The target was a group I intron-associated PD-(D/E)XK endonuclease from Caldifermentibacillus hisashii, possibly a single domain of the protein. The site spanned a largely hydrophobic helix face near the N terminus, a neighbouring strand edge and the C-terminal segment.

Target sequence: MANEAITKGRHAELIAITALLANGWTVMEPTAPDVYDLGITRPGSTEFRRVQVKMARLRHKDGTDWVVVNGTRNNGEYYGTDEIDYFIGVHDGVAYMFKNRGLSEYWCKPSELDERWTRLDASITNLSEAI

Starting 90-residue minibinder: DRDRDRKFFELDKSYLKIFKALAKFLKEKLNLPVSAAAFLAVSAFIEPNFNEKKLKEIIKGHKKLSEKLSSKEDIKKAYEIIKKFLKKQQ

Structure prediction before any mutation:
């Protein structure tokens, strides 16, 4: 039987899609495999942005916790800045968006997430206003 | 036209109205936090071949949903609400 299970990767994508919609983005899912998971358009713009969604990991290093998003695909290659525009790291059920800088990993202290990365809160105006 | 051959499933403003309505109904009927109701509404709509098994897995993978919808009766109620709503959206 075809894979009916919801993988951790798909679950992260569903969190990201919900958060993006809540923040007024139009979201597009490629119907065939591609280097990016999602295409998005900014509110009031037709510019297409390519997004890779990753489940973030919590790492402990030098006495402190770090949220880490892996910037490589399964073969170890980096995502080129000409291939994807943004990462969304999902941490503790929350989607955080930041620009692809062509790095292998992106590290952020939990206390700095809202300062360093863009939090996509599902409670914002588009969905919270309607609910 | 390189992107013309690439097919997308587009979630634009027209779908947002559907998600908001389902999320509001789920929030009220199942006493869910707004973020959990939104996640469930979006996930249930966009997942292909949505069924009770997929619903259970969607709930299991989401902390706030699994805390609120733990019983078999709660999951069945959620499924029937979603199924009825999605049928109307054909």
């Amino acid at each position: 039987m075809a894979n009916e299970a919801i993988t951790k990767g798909r679950h992260a994508e569903l969190i990201a899609i919900t958060a993006l919609l809540a923040n007024g983005w139009t979201v597009m899912e490629p119907t065939a495999p591609d280097v990016y998971d999602l295409g998005i358009t900014r509110p009031g713009s037709t510019e297409f942005r390519r997004v890779q969604v990753k489940m973030a990991r919590l790492r402990h290093k030098d006495g402190t916790d770090w949220v880490v998003v892996n910037g490589t695909r399964n073969n170890g290659e980096y995502y080129g800045t000409d291939e994807i525009d943004y990462f969304i790291g999902v941490h503790d059920g929350v989607a955080y968006m930041f620009k692809n800088r062509g790095l292998s990993e992106y590290w952020c202290k939990p206390s700095e997430l809202d300062e360093r990365w863009t939090r996509l809160d599902a409670s914002i105006t588009n969905l919270s206003e309607a609910i | 036209d390189r992107d013309r051959d690439r097919k997308f499933f587009e979630l634009d403003k027209s779908y947002l109205k559907i998600f908001k309505a389902l999320a509001k109904f789920l929030k009220e009927k199942l006493n869910l936090p707004v973020s959990a109701a939104a996640f469930l509404a979006v996930s249930a709509f966009i997942e292909p071949n949505f069924n009770e098994k997929k619903l259970k897995e969607i709930i299991k993978g989401h902390k706030k949903l699994s805390e609120k919808l733990s019983s078999k009766e709660d999951i069945k109620k959620a499924y029937e609400i979603i199924k009825k709503f999605l049928k109307k959206q054909q």

The binder's short strand paired with the target's strand around Val27 and Glu29. Its second helix lay against target His11, Leu14 and Thr18, while its first reached target Leu21 and Leu127. Each trial edited the baseline, meaning the best design up to that point. All structures and binding changes here were computed, not measured in the lab.

## Trial 1: positions 20 and 39

For p.Lys20Ile/p.Phe39Tyr, predicted binding was much lower. Binder Lys20 had rested on target Leu127, and Phe39 on target His11, Leu14 and Ile15. The variant could not be placed reliably. Tyrosine may have pushed a hydroxyl into a mostly nonpolar contact, but the effect of Ile20 could not be separated out.

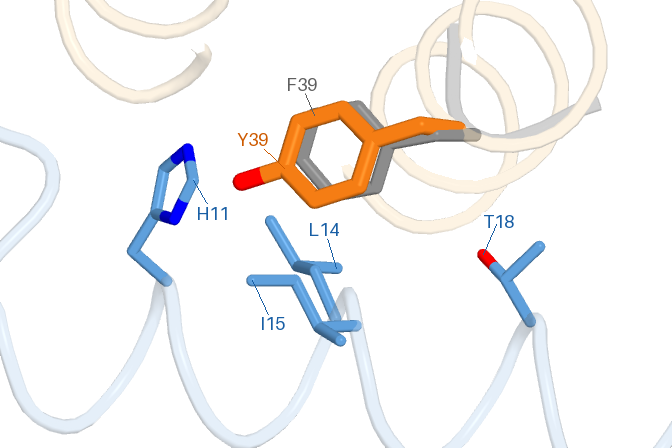
p.Phe39Tyr overlaid on the baseline pose near target His11, Leu14 and Ile15, with the old side chain gray, the new one orange and target residues blue. Each close-up shows one of several predicted models, with close polar atoms joined by dashes; a bond that most other predictions lack is treated as absent in the text.

## Trial 2: positions 8 and 10

p.Phe8Trp/p.Glu10Asp was a large predicted loss for binding. On the binder's strand, Phe8 had sat against target Met28, Pro30, Tyr36 and Phe48, and Glu10 against target Thr26 and Met28. No dependable complex emerged. Tryptophan may have been too bulky, or aspartate too short and too poor a strand former.

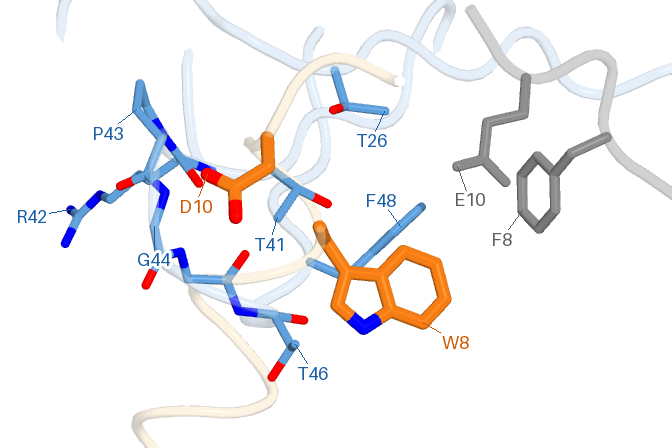
p.Phe8Trp/p.Glu10Asp overlaid on the baseline pose near target Thr26 and Phe48.

## Trial 3: positions 24 and 27

The prediction was that p.Lys24Arg/p.Lys27Arg would render the binder far less potent than the baseline. Neither first-helix position touched the target consistently, before or after. Elsewhere, binder Ile58 gained contact with target Ile6, and binder Val42 lost target Thr18. These shifts did not explain so large a drop.

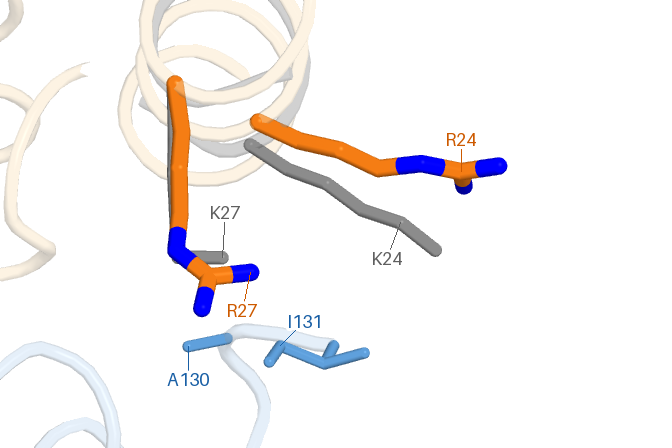
p.Lys24Arg/p.Lys27Arg with target Ala130 and Ile131.

## Trial 4: positions 34 and 61

Carrying p.Val34Glu/p.Gly61Asn, the binder was expected to attach more firmly. In its second helix, Val34 had only grazed target Ser123, whereas the longer, polar Glu34 hydrogen-bonded to target Ser123 and Thr125. In its third helix, Asn61 kept glycine's backbone hydrogen bond to target His11 and added packing against it. Either could have helped, and both entered the baseline.

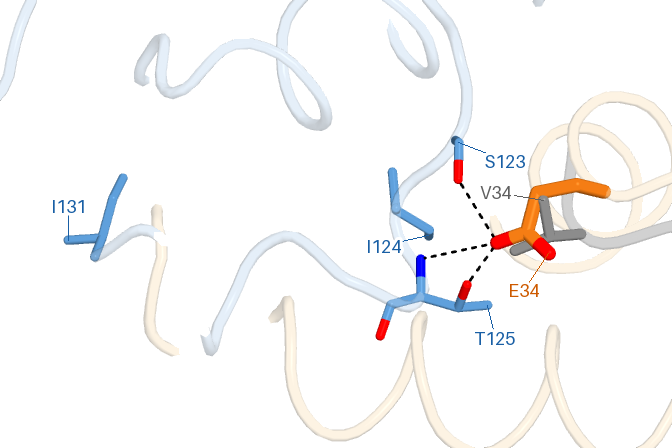
p.Val34Glu with target Ser123, Ile124 and Thr125.

## Trial 5: positions 6 and 39

The predicted call on p.Arg6Tyr/p.Phe39Leu was sharply reduced binding. Binder Arg6, in a loop, had formed a salt bridge with target Asp34, which neutral tyrosine could not replace. Leucine offered less surface than Phe39 to target His11, Leu14 and Ile15. The variant's placement was uncertain, and either change could have been responsible.

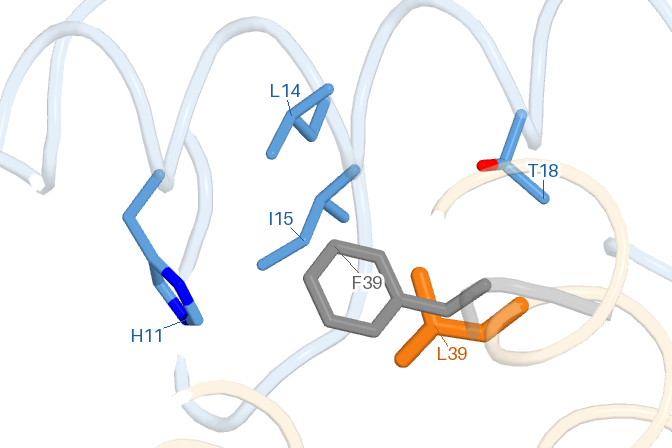
p.Phe39Leu with target His11, Leu14, Ile15 and Thr18.

## Trial 6: positions 11 and 39

What p.Leu11Val/p.Phe39Met did to modelled binding was weaken it greatly. Just past the binder's strand, Leu11 had packed against target Leu21 and shared a backbone hydrogen bond with target Val27. No trustworthy arrangement was found. Valine may have lacked the reach, and flexible methionine may have replaced Phe39's flat ring poorly on the target helix.

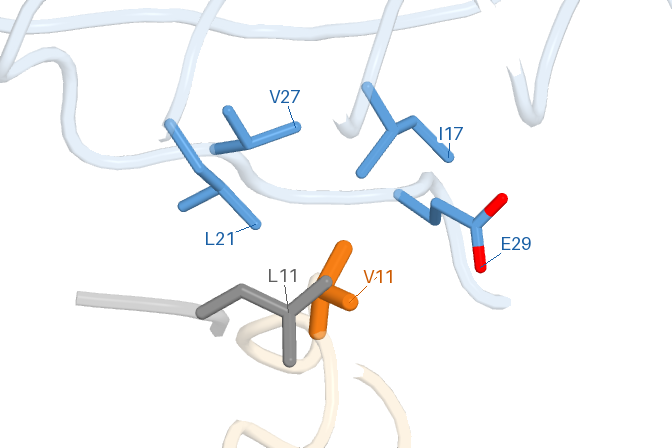
p.Leu11Val with target Ile17, Leu21, Val27 and Glu29.

## Trial 7: positions 9 and 20

For p.Phe9Tyr/p.Lys20Tyr, predicted binding was higher. Binder Lys20 had touched target Thr125 and hydrogen-bonded to target Ser128; Tyr20 instead lay against target Ile124, Ser128 and Ile131. Binder Leu16 traded target Leu127 for Ala130 and Ile131, and binder Lys17 also reached Ile131.

On the strand, Tyr9 lost Phe9's backbone hydrogen bond to target Glu29 and made only light contacts. A broad ring against the target's nonpolar C-terminal side chains therefore seemed the likelier benefit, though neither edit was tested alone. Both were carried forward.

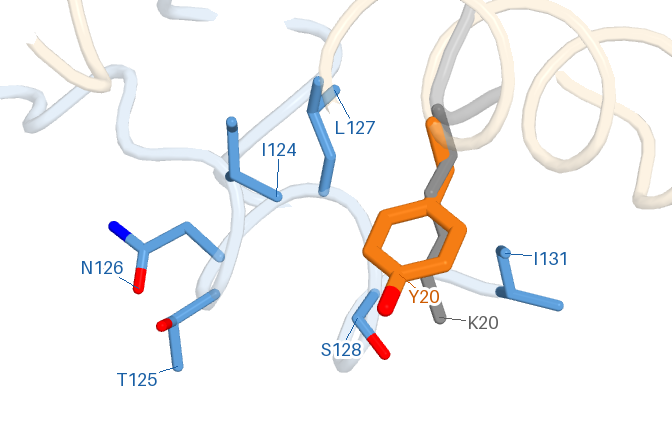
p.Lys20Tyr with target Ile124, Thr125, Ser128 and Ile131.

## Trial 8: positions 46 and 47

p.Ile46Met/p.Glu47Met was a heavy predicted loss for binding. Binder Ile46, in the second helix, had packed against target Leu14 and Ile17. The adjacent loop residue Glu47 had formed a salt bridge with target Arg10 and touched target Ile6 and Leu14. Both methionines merely brushed the target, and binder Ser43 also lost target Leu14. Giving up both a charge pair and snug packing plausibly loosened this patch.

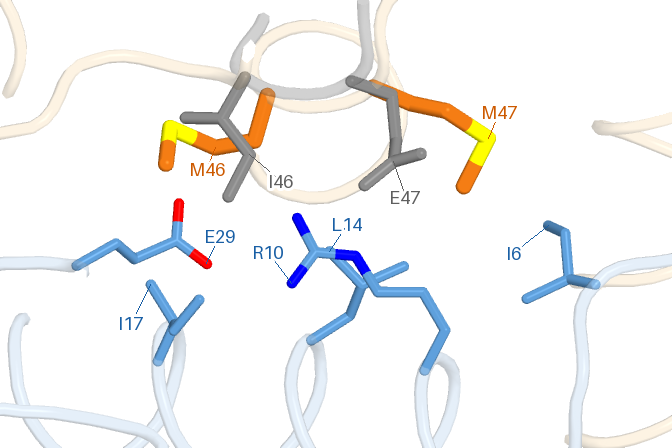
p.Ile46Met/p.Glu47Met with target Arg10, Leu14 and Ile17.

## Trial 9: positions 43 and 51

p.Ser43Asn/p.Asn51Gln was predicted to make the binder much less potent than the baseline. Binder Ser43 had fitted against target Leu14, while loop residue Asn51 had no persistent target contact in this baseline. The variant had no well-defined position on the target. A larger polar amide beside Leu14 was the more obvious suspect, but it was not isolated.

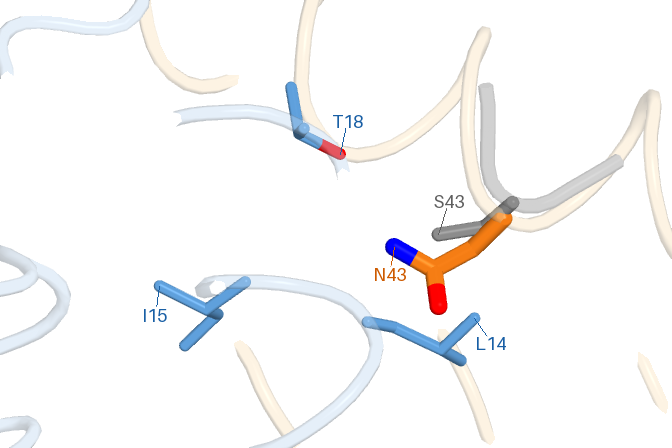
p.Ser43Asn overlaid on the baseline pose near target Leu14, Ile15 and Thr18.

## Trial 10: positions 8 and 38

With p.Phe8Asn/p.Ala38Tyr, the binder was expected to attach far less firmly. Binder Phe8 had covered target Met28, and second-helix Ala38 had lightly touched target Thr18, Ala122 and Leu127. The complex could not be modelled with confidence. Asparagine removed a hydrophobic ring, and tyrosine may have overfilled the space around Ala38.

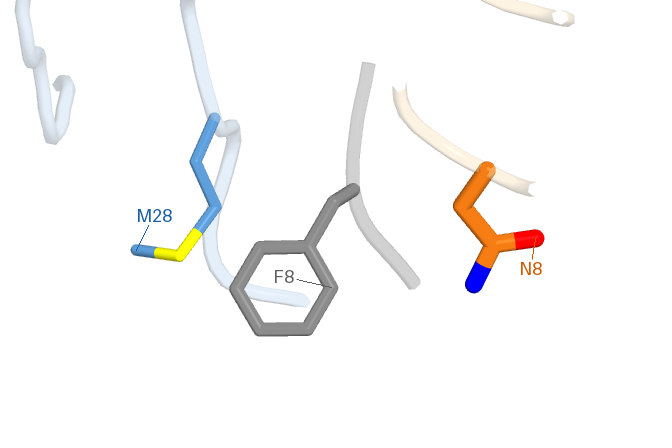
p.Phe8Asn overlaid on the baseline pose near target Met28.

## Trial 11: positions 16 and 34

The predicted verdict on p.Leu16Trp/p.Glu34Tyr was greatly reduced binding. Binder Leu16, in the first helix, had contacted target Leu21, Ala130 and Ile131. Binder Glu34 had packed against target Ile124 and hydrogen-bonded to its backbone. No reliable binding mode remained. Rigid rings may have fitted poorly here, and tyrosine lacked the carboxylate that probably made that bond.

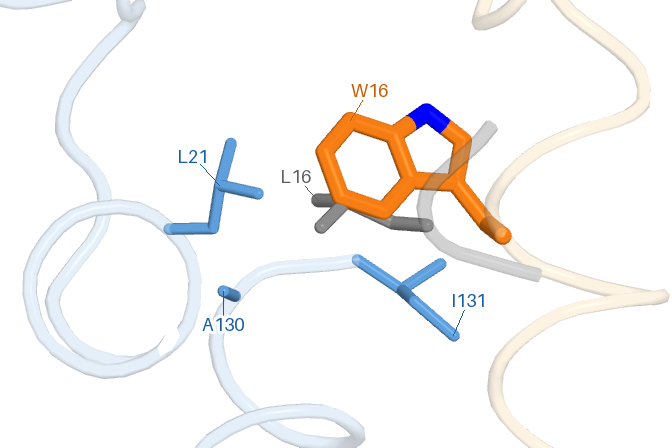
p.Leu16Trp overlaid on the baseline pose near target Leu21, Ala130 and Ile131.

## Trial 12: positions 34 and 46

What p.Glu34Gln/p.Ile46Thr did to computed binding was weaken it severely, leaving the binder's placement unresolved. Glutamine kept the length of binder Glu34 but not its charge, perhaps making a weaker partner for the backbone of target Ile124. Threonine kept the branching of binder Ile46 but offered less nonpolar surface to target Leu14 and Ile17.

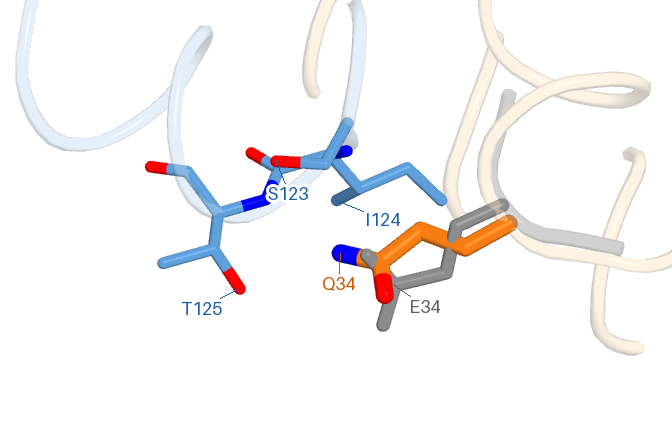
p.Glu34Gln overlaid on the baseline pose near target Ser123, Ile124 and Thr125.

## Trial 13: positions 24 and 47

For p.Lys24Glu/p.Glu47Asp, predicted binding was far lower. Binder Lys24 had only skimmed target Ile124, whereas binder Glu47 had paired with target Arg10 and touched target Ile6 and Leu14. The variant gave no convincing complex. Aspartate may have been too short for those contacts, although the charge reversal at position 24 could also have mattered.

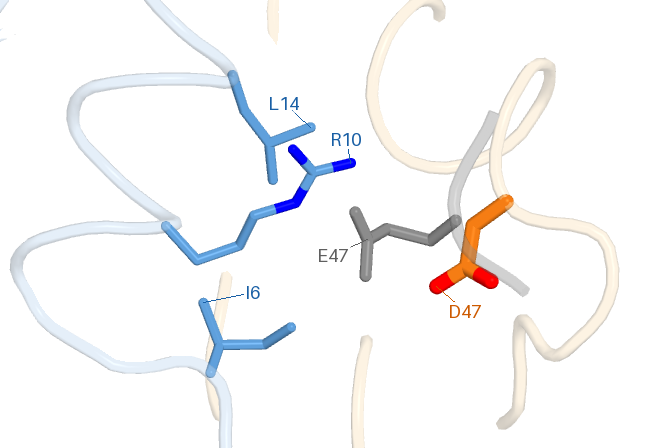
p.Glu47Asp overlaid on the baseline pose near target Ile6, Arg10 and Leu14.

## Trial 14: positions 16 and 57

p.Leu16Arg/p.Glu57Ile was a predicted gain for binding. Binder Leu16 had only packed, against target Leu21, Ala130 and Ile131. Arg16 packed against target Leu21 and Leu127 and hydrogen-bonded to the backbone of target Leu21, Trp25, Asn126 and Leu127. Its long stem and hydrogen-donating tip seemed well suited to nonpolar side chains bordered by backbone carbonyls.

In the binder's third helix, Ile57 kept Glu57's packing against target Ala5 and Ile6 but gave up a hydrogen bond to the Ile6 backbone. The new bonds pointed to Arg16 as the main contributor, without proving it. Both edits joined the baseline.

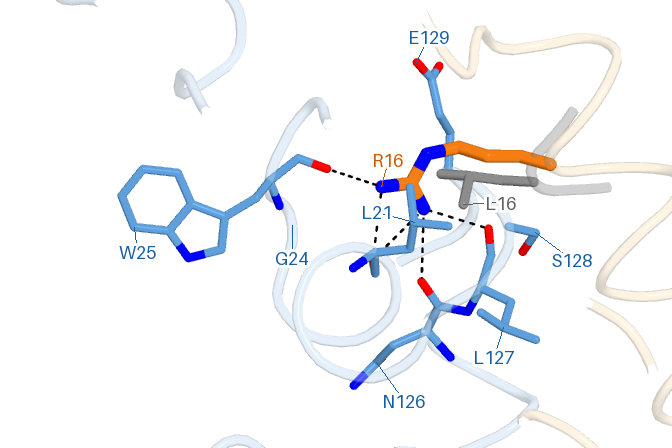
p.Leu16Arg with target Leu21, Trp25, Asn126 and Leu127.

## Trial 15: positions 11 and 57

p.Leu11Tyr/p.Ile57Thr was predicted to leave the binder about as potent as the baseline. Binder Tyr11 retained leucine's contacts with target Leu21 and Val27 and added packing and a hydrogen bond with target Glu29. The smaller Thr57 kept target Ile6 but lost target Ala5. The changes may have cancelled, or both mattered little. Neither was kept.

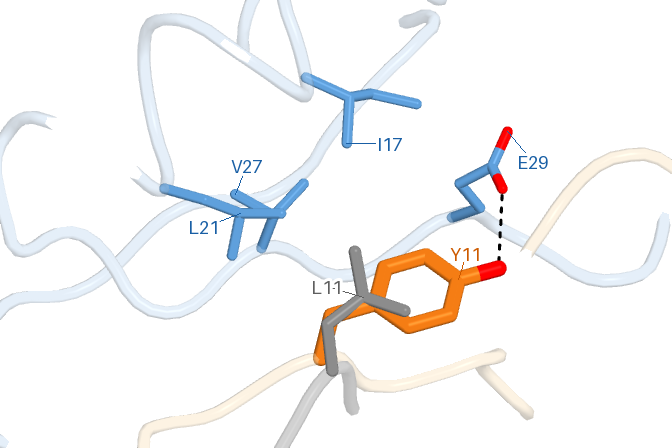
p.Leu11Tyr with target Leu21, Val27 and Glu29.

## Trial 16: positions 20 and 39

Carrying p.Tyr20Ala/p.Phe39Leu, the binder was expected to attach less firmly. Binder Ala20 kept target Ser128 but lost target Ile124 and Thr125. Binder Leu39 kept target Leu14 and Ile15 but lost target His11, and binder Arg16 lost its bond to target Leu127. Both smaller side chains covered less of the target, which probably explained the decline. Leu39 was compatible with a defined complex here, so it may not have been the whole problem in trial 5.

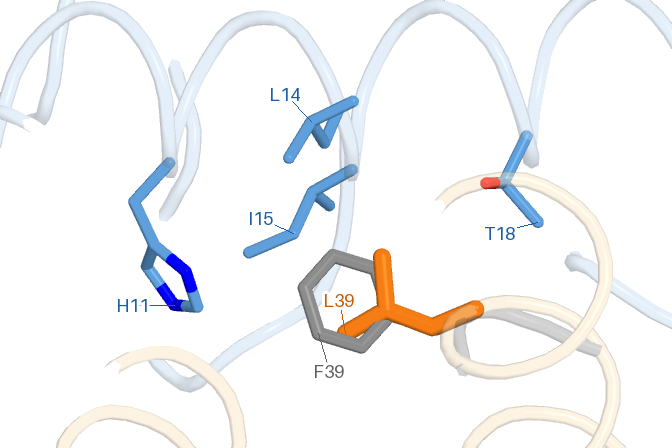
p.Phe39Leu with target His11, Leu14, Ile15 and Thr18.

## Trial 17: positions 38 and 54

The predicted call on p.Ala38Arg/p.Lys54Phe was strongly reduced binding. Binder Ala38 had sat close to target Thr18, Ile124 and Leu127, and third-helix Lys54 had lain against target Glu4 and Ile6. The variant could not be positioned with any certainty. Arginine may have crowded position 38, as suspected for tyrosine, and phenylalanine removed a positive charge beside the acidic Glu4.

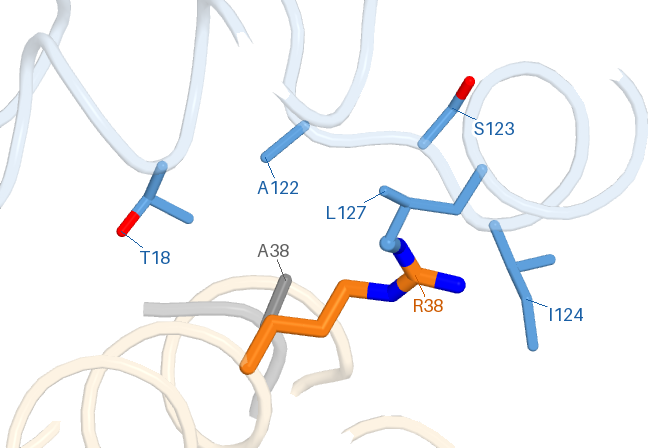
p.Ala38Arg with target Thr18, Ile124 and Leu127.

## Trial 18: positions 23 and 34

What p.Ala23Leu/p.Glu34Ile did to predicted binding was weaken it greatly. Binder Ala23, in the first helix, and Glu34 had both touched target Ile124. Leu23 met target Ile131 instead, and Ile34 met target Ser128, without glutamate's hydrogen bond. Farther away, binder Phe8 lost target Pro30 and Tyr36, and binder Leu11 lost its backbone bond to target Val27. This suggested that a changed fit at the target's C-terminal segment had also disturbed the strand pairing.

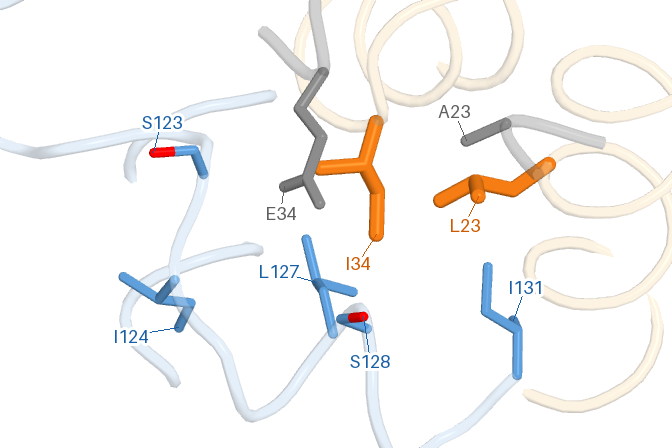
p.Ala23Leu/p.Glu34Ile with target Ile124, Ser128 and Ile131.

## Resulting design

The best design came from trial 14 and carried p.Phe9Tyr/p.Leu16Arg/p.Lys20Tyr/p.Val34Glu/p.Glu57Ile/p.Gly61Asn. It was predicted to bind far better than the starting design, with a confidently modelled interface.

Final sequence: DRDRDRKFYELDKSYRKIFYALAKFLKEKLNLPESAAAFLAVSAFIEPNFNEKKLKIIIKNHKKLSEKLSSKEDIKKAYEIIKKFLKKQQ

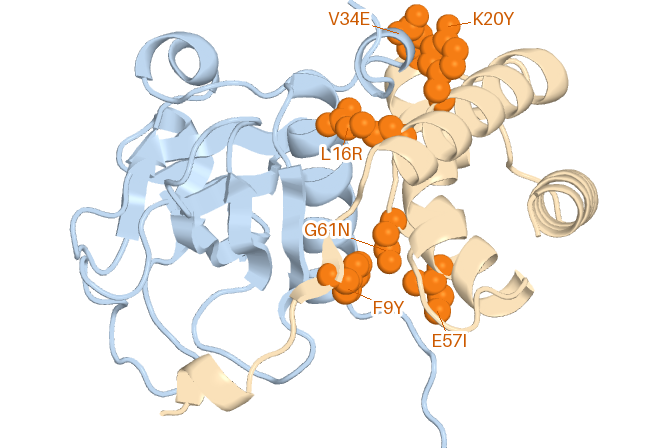
The whole final complex, with the target pale blue, the binder pale orange and side chains that differ from the start as orange spheres.

## What the predictions favored

Because edits came in pairs, each single-position preference remained an inference. Along the target's N-terminal helix, the predictions favored an aromatic Phe39 over His11, Leu14 and Ile15, a small Ser43 beside Leu14, and a branched, nonpolar Ile46 against Leu14 and Ile17. Binder Asn61 added packing on target His11, and binder Ile57 covered target Ala5 and Ile6. Salt bridges joined binder Glu47 to target Arg10 and binder Arg6 to target Asp34.

At the target's strand, they favored backbone pairing supported by binder Phe8 on target Met28, with leucine or possibly tyrosine at binder position 11. Binder Tyr9 hydrogen-bonded to target Glu29 in the final model.

The target's C-terminal segment featured in every predicted improvement. It appeared to suit binder Arg16 donating hydrogen bonds to its backbone, Glu34 accepting one, and the broad ring of Tyr20 lying against target Ile124.

The changes to avoid, on these predictions, were bulk at binder positions 23, 38 and 43, replacement of Phe8, Phe39 or Ile46, loss of the charge at 6, 34 or 47, and shortening of Glu47. Even conservative swaps at binder Lys24 and Lys27, on the fringe of the interface, could not be assumed harmless.